The target was a DUF1659 domain-containing protein from Bacillota.

Target sequence: MAVIATPVEATLQIVVQTGTGDNGRPITRTRSFRNLKTSAPDADVMEVAKALAGLQNYPVDSFRKVVEIELTEQ

Starting antibody Fv, numbered sequentially along each chain (H: marks heavy, L: light, and target residues have no prefix): VH: QITLKESGPTLVKPTQTLTLTCTVSGFLVKNHFIHWIRQPPGKALEWLGVITPKGETHYNAAFMSRLTITKDNSKNQVVLTMNNMDPVDTATYYCARVDQPIIALIYWGQGTLVTVSS VL: DIQMTQSPSSLSASVGDRVTITCKASQDVFGFLAWYQQKPGKAPKLLIYDASTRATGVPDRFSGSGYGTDFTFTISSLQPEDIATYFCQQELSKTLTFGQGTKLEIK

Structure prediction before any mutation:
């Protein structure tokens, strides 16, 4: 009995710095971009992510891709 | 308690330079992005610019030739300077801060009305 | 710059009514949209951010929805203290831009 994993949704997250804590470490906020195509290559996703990050004033901490996967049995 | 308060002249003449000071309490200016926004009477809010924790600035292109934002971390103050004021610049001027877990402008000063008139 | 257009520009409703205001962005702003309430002589108060999330302490009767370019703000049951002007604002781009506002009055 085979289990099939199907990506059904993907979200690009751009983590940005919105301030600095009392200890000198960055305080971050996640900006989420829903409806990312699940079939998009990660290199293309990163290119889009960098372009989107360039549209706003907060420095980027990190880029993330969150994928929702549906499991089914054949 | 987080507060911001704008202070400075309420009347300037055309061509004069406006200087407004945002004095904050309950947080350190060195740790936060501070925005300046204005609202002409009966009109939409207009974003002017922001100063970052590191002291870098980003300005609305419509105003950037006349606008300077600076800060003094030791006094916990941010200063807006706008050159060559015109009657169309009559507005209530606000300073504002984002909340750390959200990007929207949640902490606003009470605002100060600046009238530009002969 | 991203232009934000609100509809209607003014609105009159009775206490208990459901009120709906729309906001349209000139380009995709994803979910980066906030709604503010502003009473005369006061600074704006943040009600909704990220299109649909209520700010802390904001009553449940206020809600927002939308993604991309078309956004809706709803007051489920209008109260007398809700008399104000309401603005949308996008935070996708470097230059923040605001809608022109919807003035809400009680009949």

The structures and outcomes were computed rather than measured, so read every effect on binding as a prediction.

## Variant 1: H:H58P

H:H58P put proline in place of a CDR-H2 histidine that rested against target N57. The variant scored about level with the start, which remained the working design. Proline also packed against N57, suggesting that this contact did not need the imidazole ring.

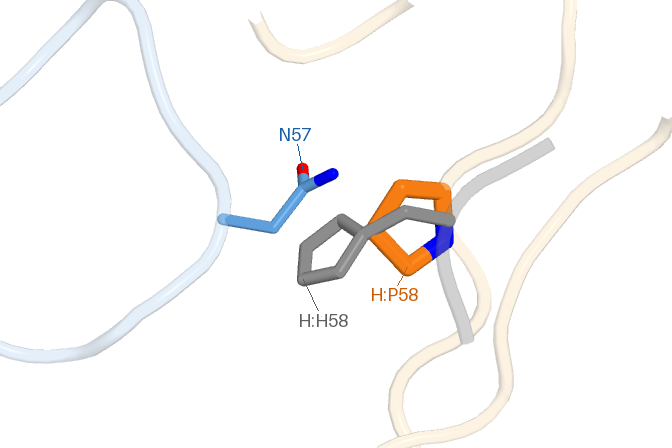
H:H58P beside target N57, with the old side chain in gray, the new one in orange and the target in blue. Only one of the repeated predictions is pictured each time, with dashes for its possible hydrogen bonds; the description keeps to bonds found in a majority of the models.

## Variant 2: H:F33L

H:F33L replaced a CDR-H1 phenylalanine that lay against target T18, Y58 and P59. The model saw little difference, and the edit was not kept. Leucine held on to Y58 and traded T18 and P59 for N57, which H:V50 now touched too. The new contacts may have offset the lost ones.

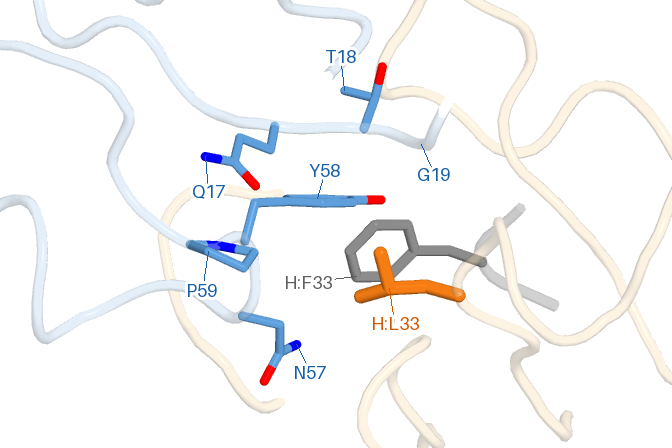
H:F33L with target Q17, T18, G19, N57, Y58 and P59.

## Variant 3: L:Y49R

L:Y49R changed a framework tyrosine that only grazed target R29. Predicted binding was essentially unchanged, so tyrosine stayed. The arginine brought a positive charge close to that of R29, which is usually unfavorable. Two long, flexible side chains may have had enough freedom to soften the repulsion.

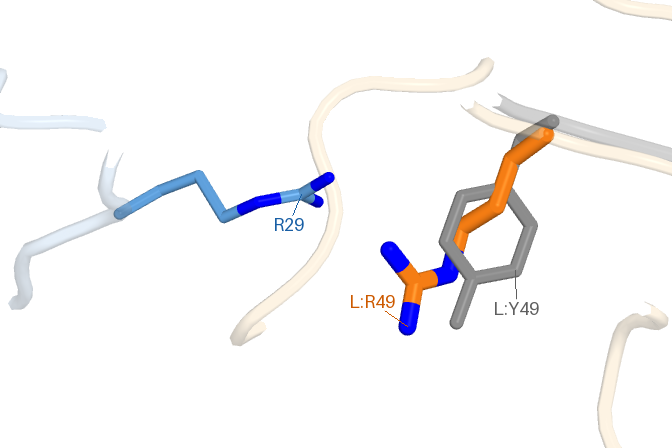
L:Y49R next to target R29.

## Variant 4: H:I103L

In CDR-H3, H:I103L altered an isoleucine packed against target R29, R31 and Y58. It scored on a par with the working design and was set aside. Leucine kept those neighbors and also reached V16 and T18. The two isomers probably filled the space comparably well, even though leucine touched more residues.

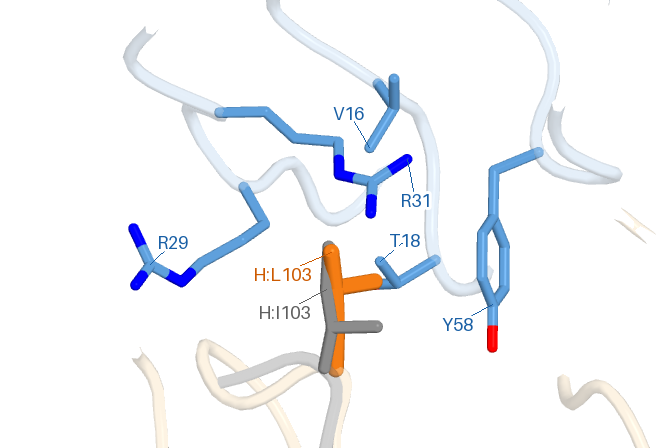
H:I103L among target V16, T18, R29, R31 and Y58.

## Variant 5: L:F30L

L:F30L removed a CDR-L1 aromatic ring that sat against target F33 and L52. By the model, this variant was less likely to bind, and phenylalanine was retained. The leucine could not be placed reliably, so its contacts offered no explanation. One possibility is that this hydrophobic patch needed the larger, flatter side chain to cover it.

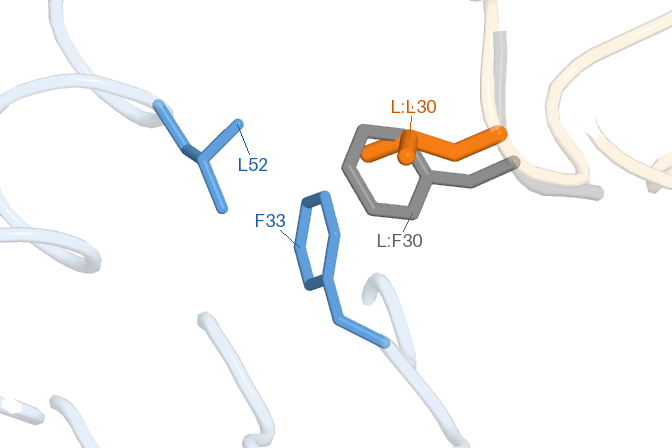
L:F30L with target F33 and L52.

## Variant 6: H:F33Y

H:F33Y added a hydroxyl to the CDR-H1 ring that contacted target T18, Y58 and P59. The variant scored above the working design and took its place.

Tyrosine still packed against T18 and Y58 but no longer against P59, and L:K94 lost its backbone hydrogen bond to N57. These contacts did not account for the gain. A ring with a polar tip may simply have suited the partly polar surface of a threonine and a tyrosine.

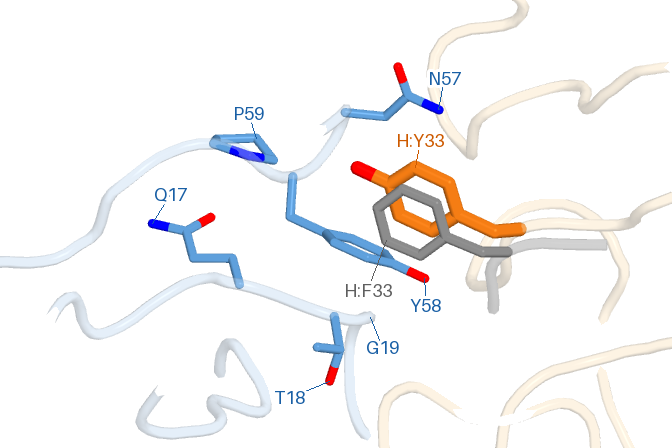
H:F33Y shown with target Q17 to G19 and N57 to P59.

## Variant 7: L:S93T

L:S93T added a methyl group to a CDR-L3 serine in marginal contact with target L55. The model rated it more likely to bind, and the edit joined H:F33Y in the working design. Threonine also did no more than brush L55, so no new contact explained the result. Its branched side chain might have steadied the loop next to L:K94, whose backbone hydrogen-bonded to that of L55.

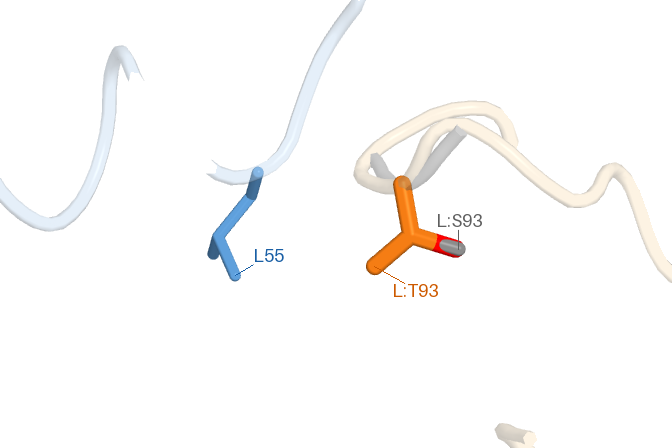
L:S93T near target L55.

## Variant 8: L:F32M

L:F32M put methionine where a CDR-L1 phenylalanine lay against target R31 and F33. This scored below the working design and was dropped. Methionine touched the same residues, so the difference probably lay in the kind of contact. A rigid aromatic ring can offer a flat face to an arginine or another ring, which a flexible thioether chain imitates only in part.

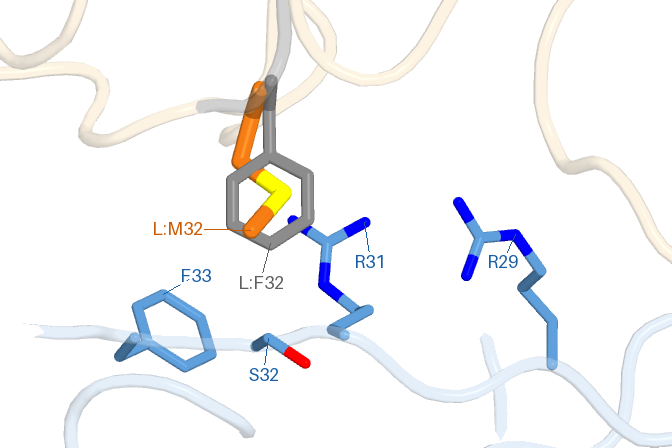
L:F32M with target R29, R31, S32 and F33.

## Variant 9: H:Q100G

H:Q100G removed the side chain of a CDR-H3 glutamine that packed against target G19 and I27. The result was more likely to bind, by the model, and became the working design.

Glycine made a backbone hydrogen bond to T18, while neighboring H:P101 took over the packing against I27. Having no side chain and a wider range of backbone angles, glycine likely let the loop settle closer to the target strand.

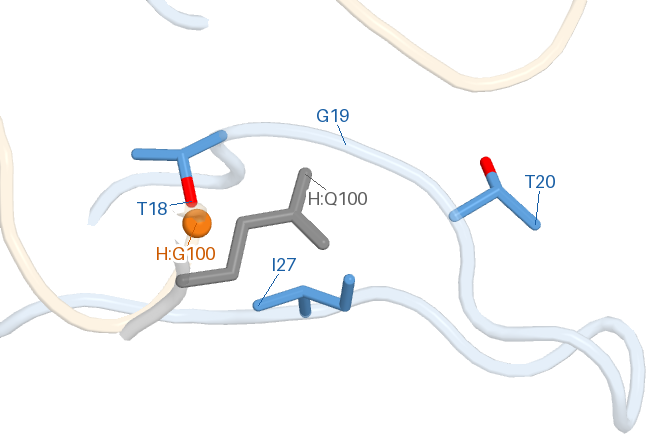
H:Q100G alongside target T18, G19, T20 and I27.

## Variant 10: L:T53N

L:T53N changed a CDR-L2 threonine that had no consistent contact with the target. The prediction hardly moved, and the edit was left out. Asparagine just reached R29, which suggested a position too peripheral for an exchange of small polar residues to matter.

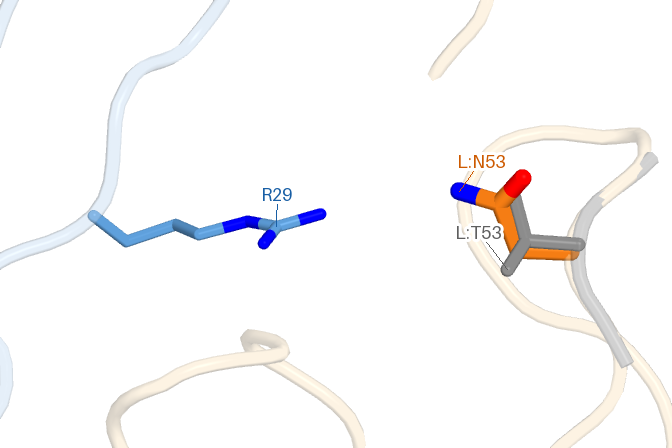
L:T53N and target R29.

## Variant 11: H:Y33D

H:Y33D exchanged the tyrosine resting on target T18 and Y58 for a short, acidic residue. It scored below the working design, so tyrosine stayed. Aspartate made only glancing contact with N57 and Y58. The likely cost was the lost packing, with no salt bridge to compensate.

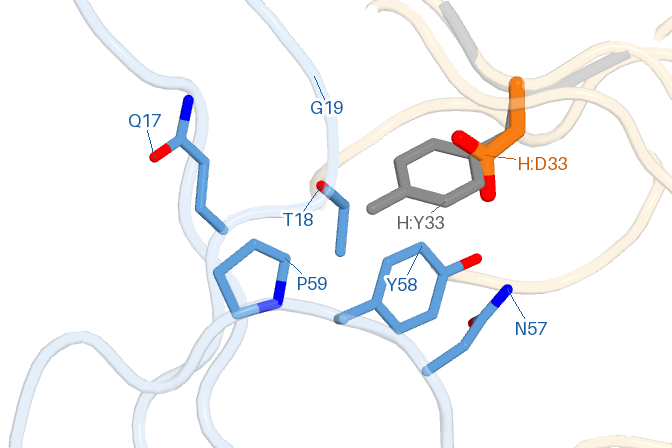
H:Y33D with target residues including T18, N57 and Y58.

## Variant 12: H:Y33L

H:Y33L put an aliphatic side chain in place of the same tyrosine on target T18 and Y58. The model judged it less likely to bind, and it was not carried forward.

Leucine packed against Y58 alone. L:K94 regained its backbone hydrogen bond to N57, but H:P101 came away from I27. Leucine had earlier matched phenylalanine here, and both had now scored below tyrosine. This pointed to a benefit from the hydroxyl-bearing ring in particular, beyond hydrophobicity or aromaticity alone.

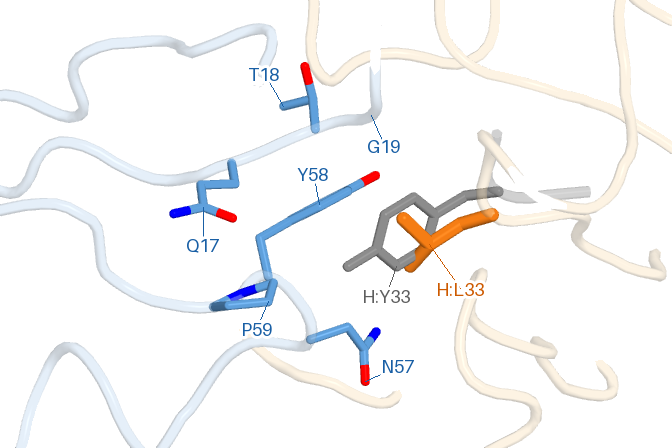
H:Y33L with target residues including T18, Y58 and P59.

## Variant 13: H:H58D

H:H58D introduced an acid at the CDR-H2 histidine that leaned on target N57. The two designs scored about the same, and histidine was kept. Aspartate preserved the packing and added a hydrogen bond to N57. Such a bond may bring little net gain, because both partners give up bonds to water to form it.

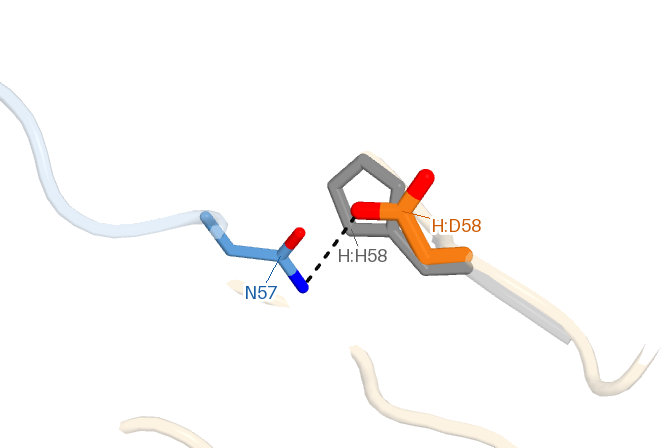
H:H58D beside target N57.

## Variant 14: L:F32E

L:F32E replaced the CDR-L1 ring on target R31 and F33 with glutamate. The variant scored below the working design and was discarded.

Glutamate formed a salt bridge with R31 but lost the ring's packing. L:L92 picked up contact with target F33 while losing a backbone hydrogen bond to R31. Together with the methionine result, this suggested that the site favored an aromatic ring, and that pairing charges could not make up for its absence.

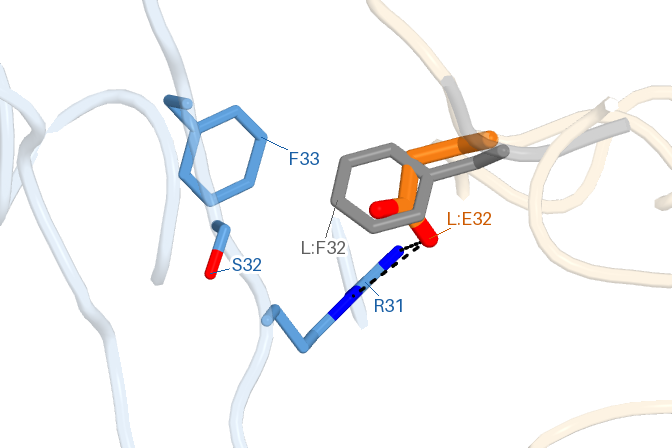
L:F32E with target R31, S32 and F33.

## Variant 15: H:P101D

H:P101D changed the CDR-H3 proline that packed against target I27 and hydrogen-bonded through its backbone to R29. The model found it about as likely to bind, so proline remained. Aspartate kept the backbone bond, lost the I27 contact and made no salt bridge with R29. The backbone interaction, which both residues supplied, may have been what mattered most here.

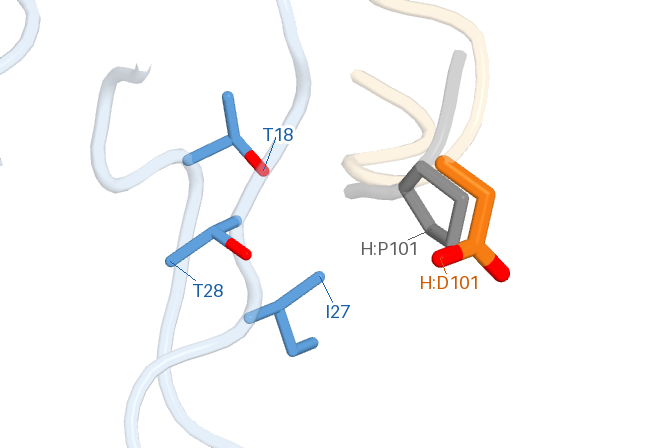
H:P101D near target T18, I27 and T28.

## Variant 16: L:E91D

L:E91D shortened a CDR-L3 glutamate whose backbone hydrogen-bonded to target R31. It scored above the working design and was adopted. Aspartate made the same bond, leaving the gain unexplained by contacts. The shorter side chain may have fitted more easily while keeping a negative charge near the target's arginines.

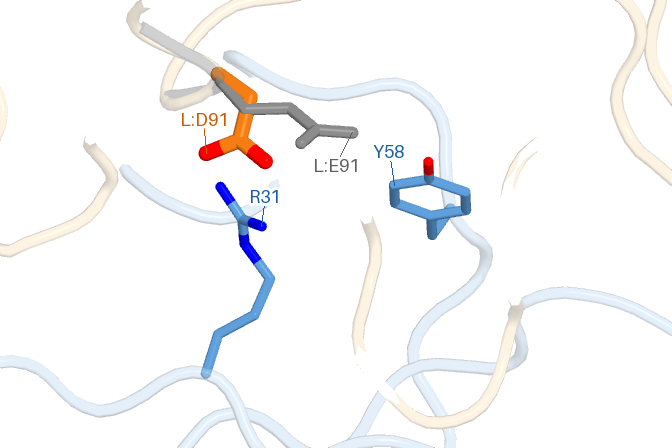
L:E91D with target R31 and Y58.

## The final design and what the predictions favored

The best design carried H:F33Y + H:Q100G + L:E91D + L:S93T. It scored far above the start, and its interface was modeled with confidence.

Final sequence: VH: QITLKESGPTLVKPTQTLTLTCTVSGFLVKNHYIHWIRQPPGKALEWLGVITPKGETHYNAAFMSRLTITKDNSKNQVVLTMNNMDPVDTATYYCARVDGPIIALIYWGQGTLVTVSS VL: DIQMTQSPSSLSASVGDRVTITCKASQDVFGFLAWYQQKPGKAPKLLIYDASTRATGVPDRFSGSGYGTDFTFTISSLQPEDIATYFCQQDLTKTLTFGQGTKLEIK

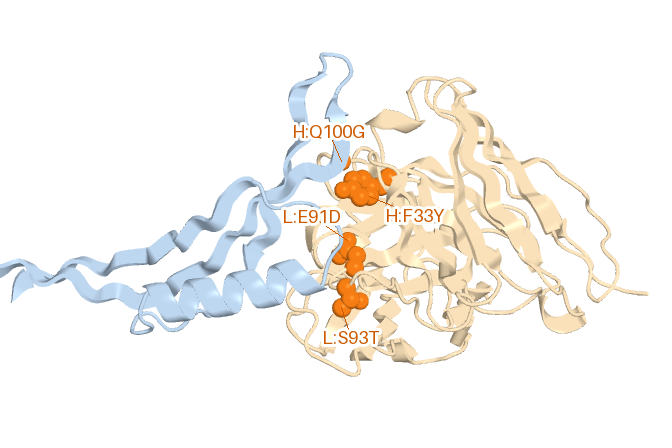
The whole final complex, with the target in pale blue, the binder in pale orange and the side chains that differ from the start as orange spheres.

The predictions favored aromatic rings on two patches of the target. Phenylalanines at L:30 and L:32 covered target F33 and the nearby L52 and R31, while tyrosine at H:33 lay against T18 and Y58. In CDR-H3, the model preferred glycine to glutamine at H:100 and accepted either isoleucine or leucine at H:103, against R29, R31 and Y58. In CDR-L3, it preferred aspartate at L:91 and threonine at L:93, for reasons the contacts did not reveal.

Much of the polar interface ran through the binder's backbone, from H:N31 to T20, H:G100 to T18, H:P101 to R29, L:D91 to R31 and L:K94 to L55. L:D50 added a salt bridge with R29, and L:Y67 bonded to the backbone of R34, though neither position was varied. The substitutions tried at H:58, H:101, L:49 and L:53 made little difference.

The edits to avoid, by the model, were those that replaced L:F30, L:F32 or H:Y33 with a non-aromatic side chain, even one that kept the same neighbors or gained a salt bridge.